Changes to a minibinder against UPF0102 protein HKN73_19885

The target is UPF0102 protein HKN73_19885 from a Gemmatimonadota bacterium, possibly a single domain of it. The site comprises an exposed strand, a neighbouring helix and nearby loops.

Target sequence: MRSSDTLGTGRAGEGLVRSLYQSRGWRCVDVNYRAGPKEIDLVVRKGAEVAFVEVKTRAASSGGGPLEQVGPRKIARVTAAARHWIHHRGARGERYRFDVAGVYLGARETTITIIHDAWRLS

Starting binder, 68 residues: PEEEEVIIRPGDGGTVEVEFRRGNETRPSPVPVPVPADSDDEAEFLRFVRPLAPVLLRAVRREEEAER

The two are predicted to dock like this:
Amino acid sequence: MRSSDTLGTGRAGEGLVRSLYQSRGWRCVDVNYRAGPKEIDLVVRKGAEVAFVEVKTRAASSGGGPLEQVGPRKIARVTAAARHWIHHRGARGERYRFDVAGVYLGARETTITIIHDAWRLS
Amino acid sequence: PEEEEVIIRPGDGGTVEVEFRRGNETRPSPVPVPVPADSDDEAEFLRFVRPLAPVLLRAVRREEEAER
Repeated sequence: MRSSDTLGTGRAGEGLVRSLYQSRGWRCVDVNYRAGPKEIDLVVRKGAEVAFVEVKTRAASSGGGPLEQVGPRKIARVTAAARHWIHHRGARGERYRFDVAGVYLGARETTITIIHDAWRLS
Repeated sequence: PEEEEVIIRPGDGGTVEVEFRRGNETRPSPVPVPVPADSDDEAEFLRFVRPLAPVLLRAVRREEEAER
């Protein structure tokens, strides 16, 4: 009935990405953080480093990597939401970065592709 | 930026095969044990992922059956 963009598929992808970060010592501090119309899918912390993670779940590759699927308008929106998060929840001495994660769901395999430190605050 | 890839697929006997690729190395392997990567926490990720793979594969199959 519903398309491949249903809530169930997206939540499974985000959950897997969250679990991958946690297995590597990151602590998840926020999920689906909202600042008005702007959103951050996942916020994780490890020591003084905070990563804002944009997660895209897809049933098939659309060409190019996860970073190439995040255009300038999306980057600006995520960055604005991150500045809001930092203002309300950040701490002194933290370093901030942006990661992009793609989850490709295939019939016989699932692939997680992460571009670490894809962009930074200006 | 550094690209990392993790491939998860069903293995023998209800196990999960997990492959890690990192940096300049892209080494897909047909063996059930993941191809080594320079990573400290891969063993913990494997323990976490193994119980999730059947659930994820079942969810993907349901979504594909619902699509045209």

The binder's first strand pairs with the target's strand through backbone hydrogen bonds, while its helix lies against the target's helix. All structures and binding effects here come from computation, not measurement. Each trial changes the reference, the best binder so far.

1. E4Q/L52S. Binder Glu4 forms a salt bridge with target Arg24 and hydrogen bonds with Ile114 and His116; Leu52 has no steady target contact. This variant is likely a poorer binder than the reference. It yields no reliable bound structure. Losing the charge pair or weakening the binder's own helix packing could be responsible.

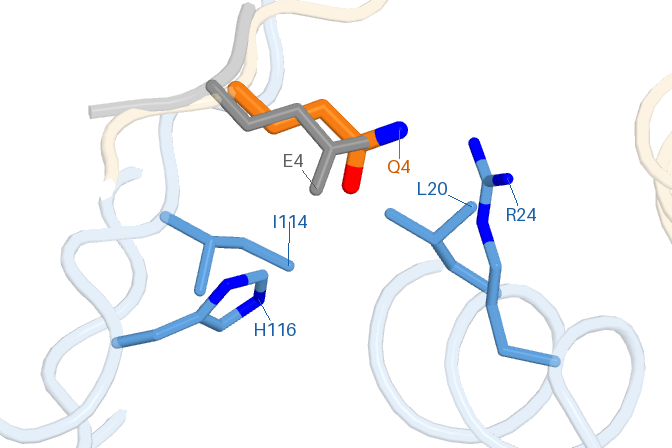
E4Q near target Arg24, Ile114 and His116, with the old side chain gray, the new one orange and target residues blue. Each close-up shows one of several predicted models, with close polar atoms joined by dashes; a bond that most other predictions lack is treated as absent in the text.

2. S39V/D40N/L57F. None of these binder residues contacts the target consistently. Together the changes greatly increase predicted affinity, and this becomes the reference. The binder shifts: Phe57 packs on target Ser19 and Leu20, Val39 and Pro36 make backbone hydrogen bonds to target Arg108, and Glu42 reaches target Ala59. Asn40 only grazes target Ala107. An aromatic ring on the helix and an anchored loop plausibly help, though their shares are unknown.

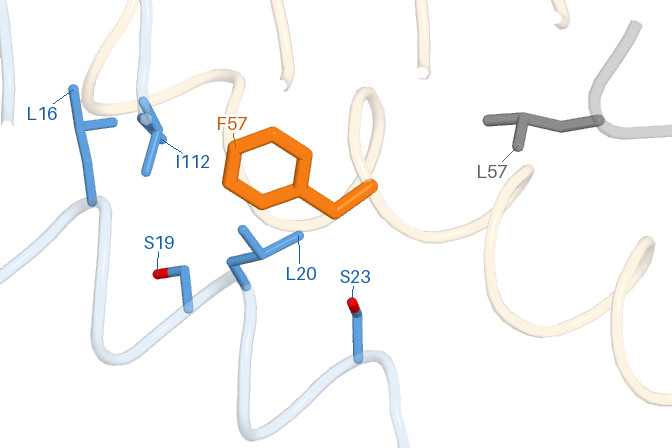
L57F near target Ser19, Leu20 and Ile112, with the old binder overlaid on the new pose.

3. V6L/I7S/A37Y. Binder Val6 packs on target Leu20 and pairs with Ile112, Ile7 touches target Glu109, and Ala37 brushes target Arg108. The variant is predicted to come out far behind the reference. Ser7 gains a hydrogen bond to target Thr111, but Leu6 leaves target Leu20 and both backbone bonds to Arg108 disappear. Removing two beta-branched residues, which favor strands, may contribute.

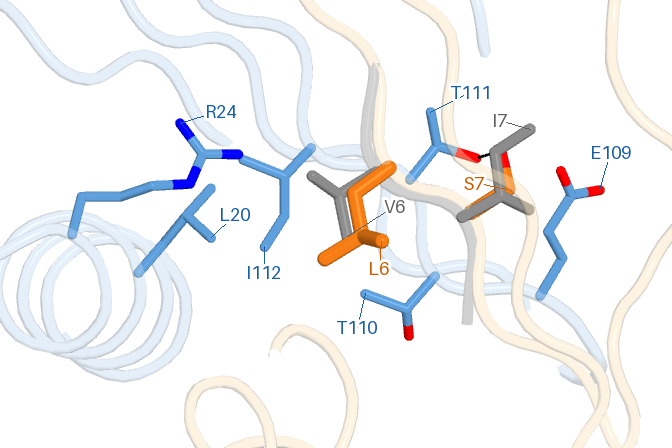
V6L and I7S beside target Leu20, Glu109, Thr111 and Ile112.

4. F45Y. Binder Phe45 packs along target Ala107 through Thr110. With this change, predicted binding goes down. The binder shifts toward target Ala12 and Leu16, Tyr45 only skims target Arg11, and the backbone bonds to target Arg108 are lost. The added hydroxyl may be hard to accommodate against the loop.

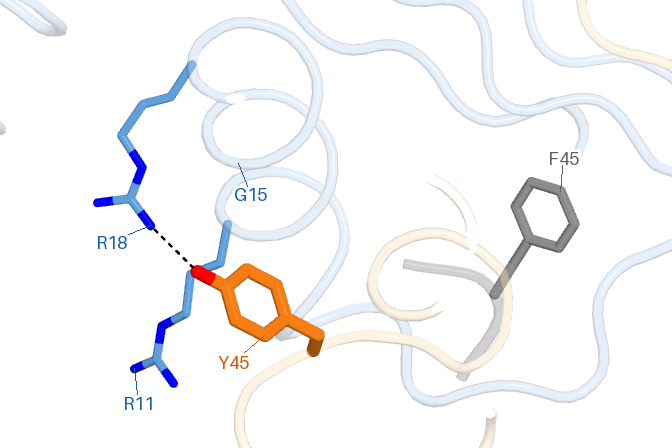
F45Y near target Arg11, Gly15 and Arg18, with the old binder overlaid on the new pose.

5. V39P/D41V/E42S. Binder Val39 bonds to target Arg108, and Asp41 grazes target Ala107. Glu42 packs on target Ala59, Ser61, Leu105 and Gly106, hydrogen bonding to Ala60 and Ser61. Modelled affinity stands below that of the reference. Pro39 loses its contact, Val41 makes little, and Ser42 trades the whole network for a backbone bond to target Ala107. Serine is probably too short to reach as glutamate does.

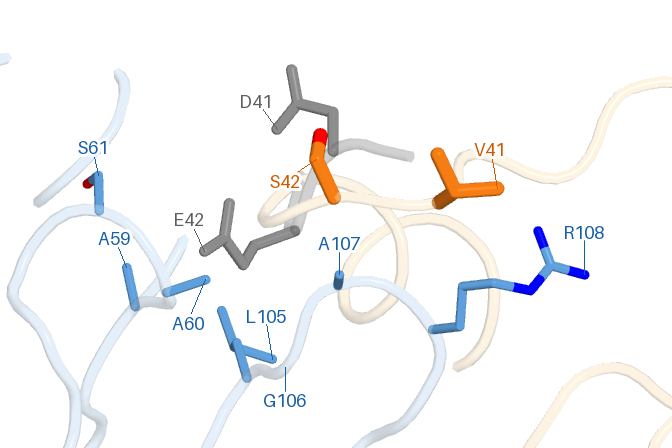
E42S and D41V beside target Ala59 to Ser61 and Leu105 to Arg108.

6. I7T/R61Q. Binder Ile7 rests on target Glu109, and Arg61 on target Ser23. Predicted binding improves, and both changes enter the reference. Thr7 keeps its packing and adds a hydrogen bond to target Thr111, while Gln61 bonds to target Arg24. Binder Glu5 also gains a bond to target Thr113. Threonine offers a hydroxyl while staying beta-branched, and glutamine removes a positive charge near an arginine; either could help.

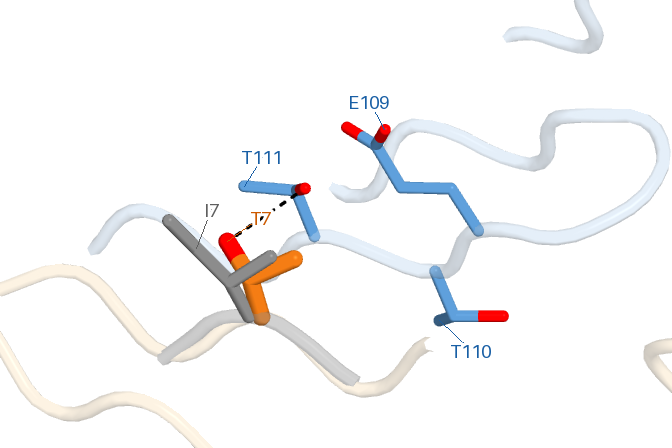
I7T beside target Glu109, Thr110 and Thr111.

7. F20L. Binder Phe20, on the second strand, packs on target Arg24. The variant is likely a better binder and becomes the reference. The binder's new Leu20 hardly reaches that arginine, and Gln61 loses its hydrogen bond to it. The contacts do not explain the gain.

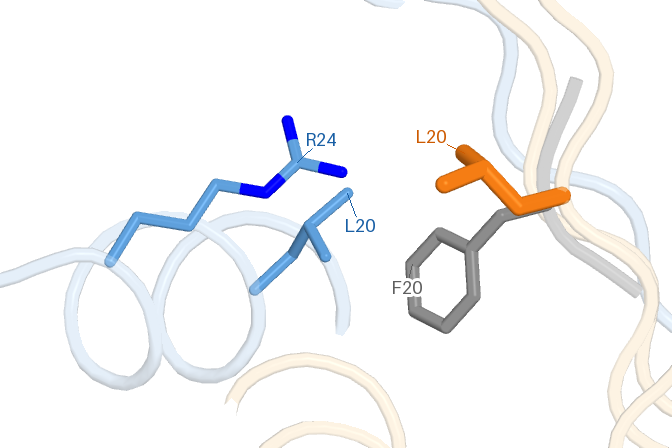
F20L in the binder, near target Leu20 and Arg24.

8. E4K/N40D. Binder Glu4 engages target Arg24, Ile114 and His116, while Asn40 brushes target Ala107. The pair sharply decreases predicted affinity. Lys4 keeps the backbone pairing but loses the salt bridge and the hydrogen bond to target His116; Asp40 remains peripheral. Placing a positive charge beside target Arg24 is the likelier cause.

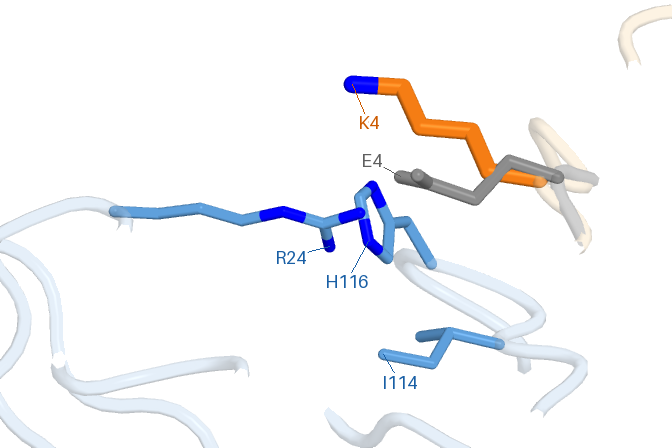
E4K beside target Arg24, Ile114 and His116.

9. E2L/P36R/F45Y. Binder Glu2 pairs with the backbone of target His116, Pro36 grazes target Arg108, and Phe45 packs on target Ala107 through Glu109. The variant is expected to finish far behind the reference. Leu2 keeps the pairing, Arg36 has no steady contact, and Tyr45 meets the loop only lightly. Binder Glu42 loses its bond to target Ser61. Tyrosine is a suspect, given trial 4.

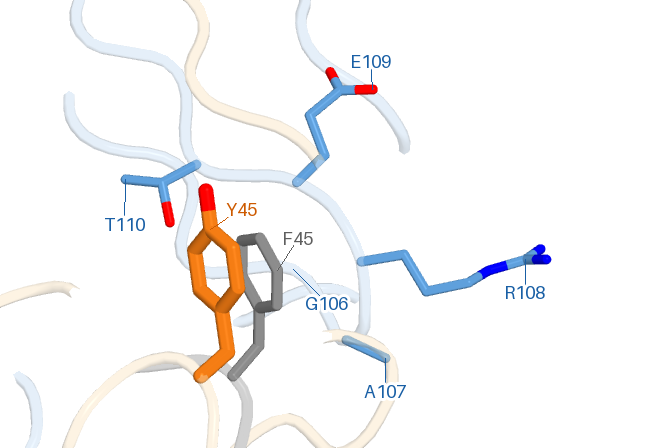
F45Y against target Gly106 to Thr110.

10. P1N/E2T/Q61E. Binder Pro1 packs on target Ile115 and Ala118, Glu2 pairs with target His116, and Gln61 lies against target Arg24. Predicted binding stays about the same, so the reference is kept. Asn1 touches target Ile115 and Asp117, and the other two keep their contacts, with no salt bridge from Glu61. These outlying positions appear tolerant.

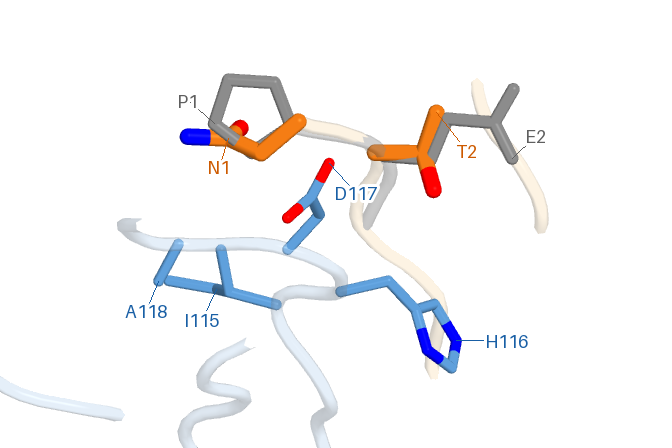
P1N and E2T beside target Ile115 to Ala118.

11. E42Y/A53W/Q61E. Binder Glu42 sits among target Ala59, Ser61, Leu105 and Gly106; Ala53 skims target Leu16, and Gln61 touches target Arg24. Computed affinity falls far below that of the reference. Tyr42 moves to target Ala107 through Thr110, Trp53 packs on target Leu16 and Ser19, and Glu61 forms a salt bridge with Arg24. However, binder Pro10 and Val39 lose their hold on target Arg108. The bulky rings may make new contacts by displacing more useful ones.

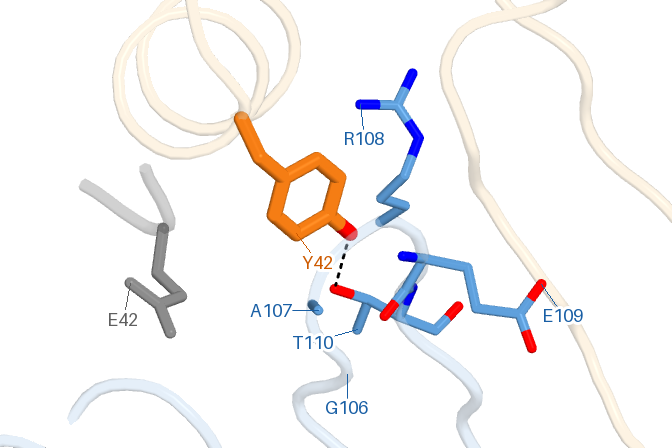
E42Y near target Gly106 to Thr110, with the old binder overlaid on the new pose.

12. F45L. Binder Phe45 covers target Ala107, Arg108 and Glu109. With leucine in its place, predicted binding declines steeply. Leu45 keeps the latter two contacts but misses Ala107, and a new salt bridge from binder Arg9 to target Glu109 does not compensate. A broad, flat ring probably fits this loop better than a branched chain.

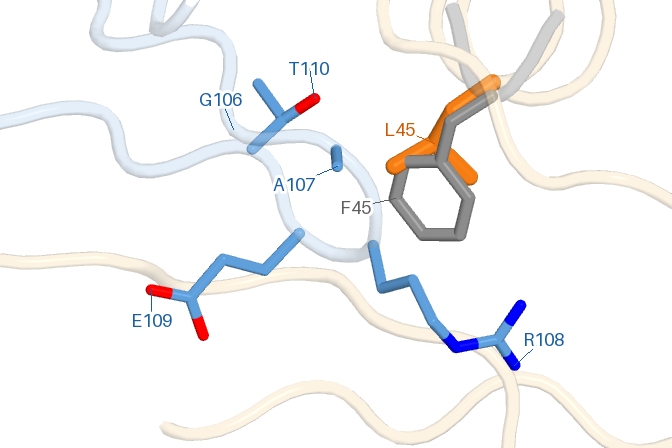
F45L against target Gly106 to Thr110.

13. E3M/E5Q. Binder Glu3 packs on target Thr113; Glu5 touches target Thr111 and hydrogen bonds to Thr113. This is likely a poorer binder than the reference. Met3 adds contact with target Ile115, and Gln5 keeps its predecessor's contacts, so the contacts give no clear reason. Losing two negative charges may matter.

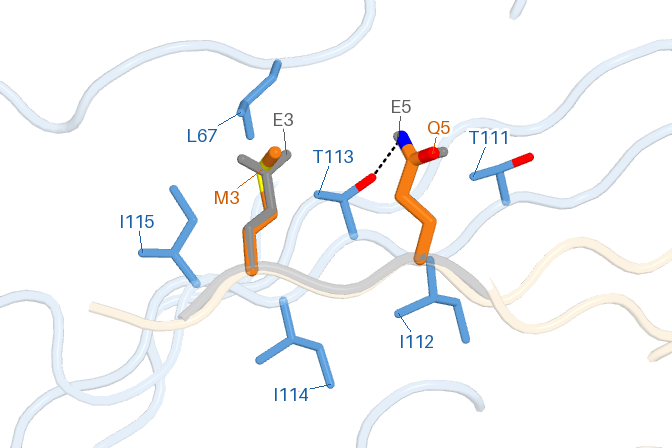
E5Q and E3M along target Thr111 to Ile115.

14. F45Y. This change is now made alone on the updated reference, where Phe45 lies on target Ala107 through Glu109. It greatly decreases predicted affinity. Tyr45 touches the same three residues, so lost packing is not the explanation. A poorly accommodated hydroxyl would fit all three tyrosine trials.

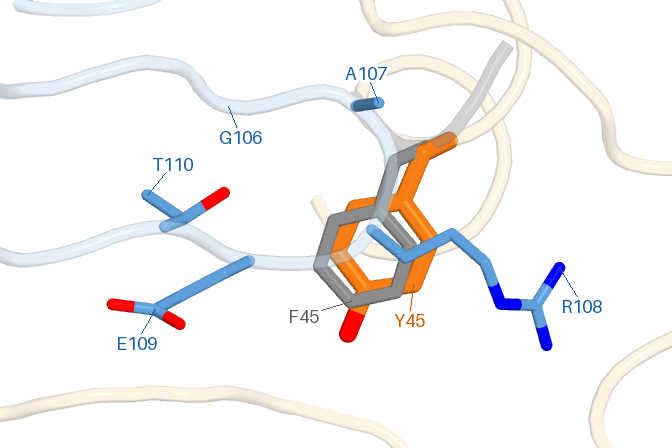
F45Y alongside target Gly106 to Thr110.

15. E2T/E67D. Binder Glu2 pairs with target His116, and Glu67 has no lasting target contact. The variant should come out about level with the reference, which stays. Thr2 retains the pairing and Asp67 remains uninvolved, though binder Pro1 slips off target Ile115. Position 2 seems to contribute mainly its backbone.

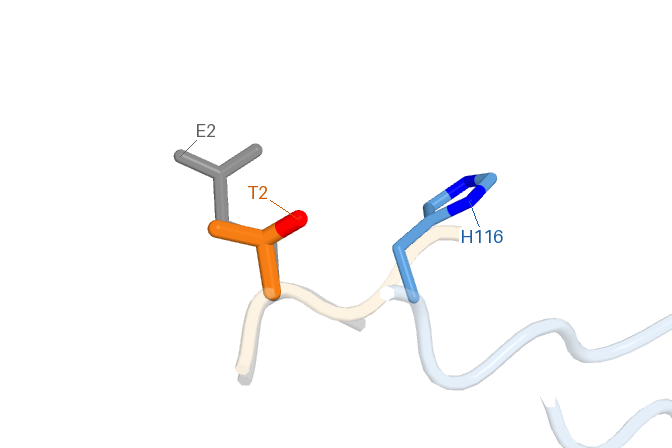
E2T beside target His116.

16. E5Q/F45L. Binder Glu5 contacts target Thr111 and Thr113, and Phe45 rests on the target's Ala107 to Glu109 loop. Predicted binding goes down sharply. Gln5 still bonds to target Thr113, while Leu45 again misses target Ala107. As trial 12 shows, F45L alone could account for a large drop.

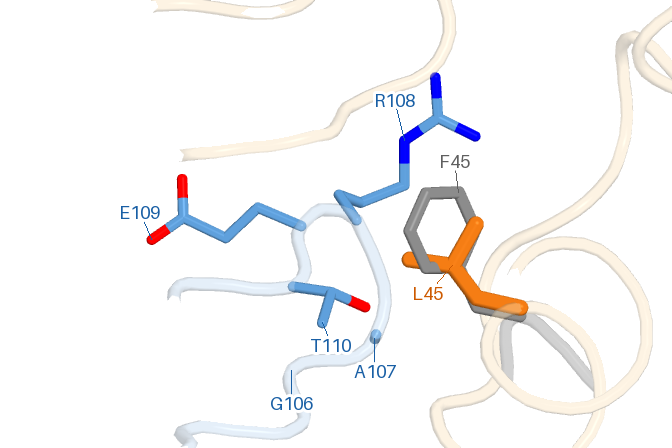
F45L alongside target Gly106 to Thr110.

17. E2K/F45I/L46F. Binder Glu2 pairs with target His116, Phe45 covers the same loop, and Leu46 packs on target Ala12 and Leu105. Modelled affinity stands far below that of the reference. Lys2 keeps its pairing, but Ile45 only grazes target Ala107 and Phe46 loses target Ala12. Binder Val39 and Glu42 also lose their hydrogen bonds. Reshaping two adjacent helix residues probably unseats this end of the interface.

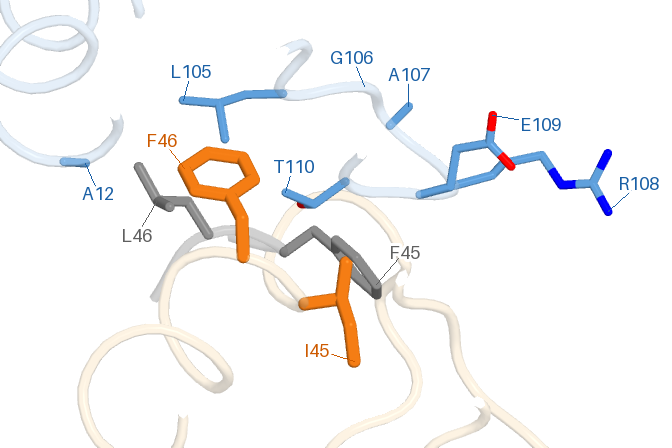
L46F and F45I near target Ala12 and Leu105 to Thr110.

18. E4L/L46F/P54Y. Binder Glu4 holds target Arg24, Ile114 and His116, Leu46 meets target Ala12 and Leu105, and Pro54 brushes target Ser19. Predicted binding declines greatly, and no dependable complex emerges. Leucine cannot form the salt bridge, which fits the other losses at position 4, but the two new rings may also be responsible.

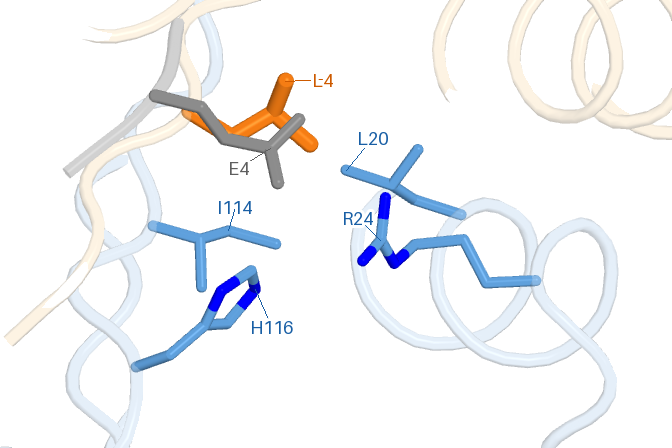
E4L near target Leu20, Arg24, Ile114 and His116.

19. E2G/F57E. Binder Glu2 pairs with target His116, while Phe57 packs on target Ser19, Leu20 and Ile112. The result is likely a much poorer binder than the reference. Gly2 retains the backbone bond, but Glu57 leaves the patch and touches only target Ser23. A carboxylate probably suits this largely nonpolar surface badly, and glycine may also loosen the strand.

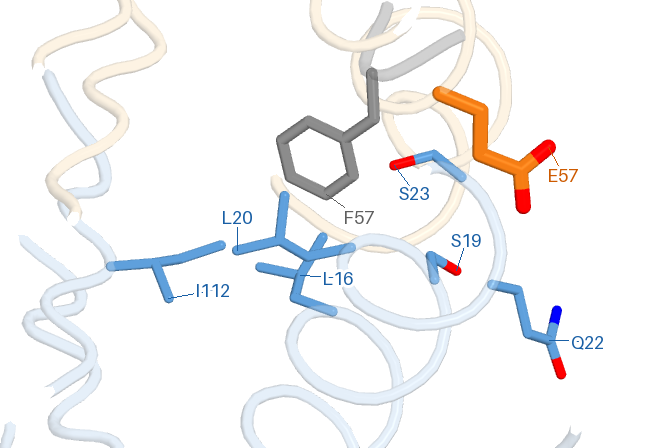
F57E near target Ser19, Leu20, Ser23 and Ile112.

The best design is the reference set in trial 7, carrying I7T/F20L/S39V/D40N/L57F/R61Q. It is predicted to bind far better than the starting binder, with a confidently modelled interface.

Final binder: PEEEEVTIRPGDGGTVEVELRRGNETRPSPVPVPVPADVNDEAEFLRFVRPLAPVLFRAVQREEEAER

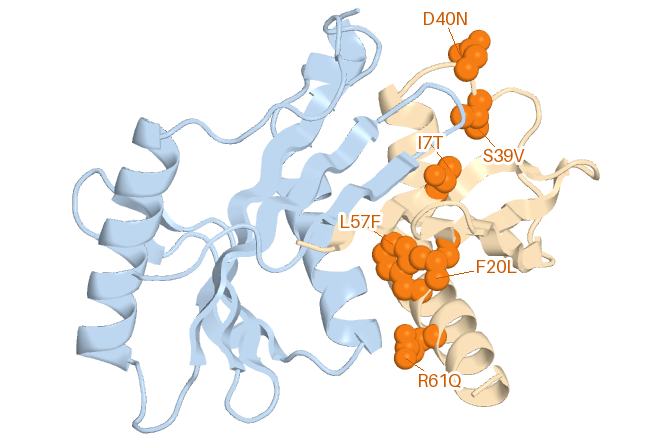
The final complex, with the target pale blue, the binder pale orange and side chains that differ from the start as orange spheres.

The predictions favor a binder strand that pairs through positions 2, 4, 6 and 8 with target His116, Ile114, Ile112 and Thr110. On that strand they favor glutamate at 4 facing target Arg24, valine at 6 against target Leu20, and threonine at 7 bonding to target Thr111. Elsewhere they favor a backbone bond from position 39 to target Arg108, glutamate at 42 reaching target Ser61, leucine at 46 on target Ala12 and Leu105, and phenylalanine at 57 over target Leu20 and Ile112. These preferences rest on combined changes. Single changes support phenylalanine at 45 against the target's Ala107 to Glu109 loop, and leucine over phenylalanine at binder position 20.

The predictions argue most clearly against tyrosine or leucine at 45. They also discourage removing the negative charge at 4, putting a carboxylate at 57, and adding bulky rings at 42, 46, 53 or 54. Binder positions 1, 2 and 67 appear to leave room for variation.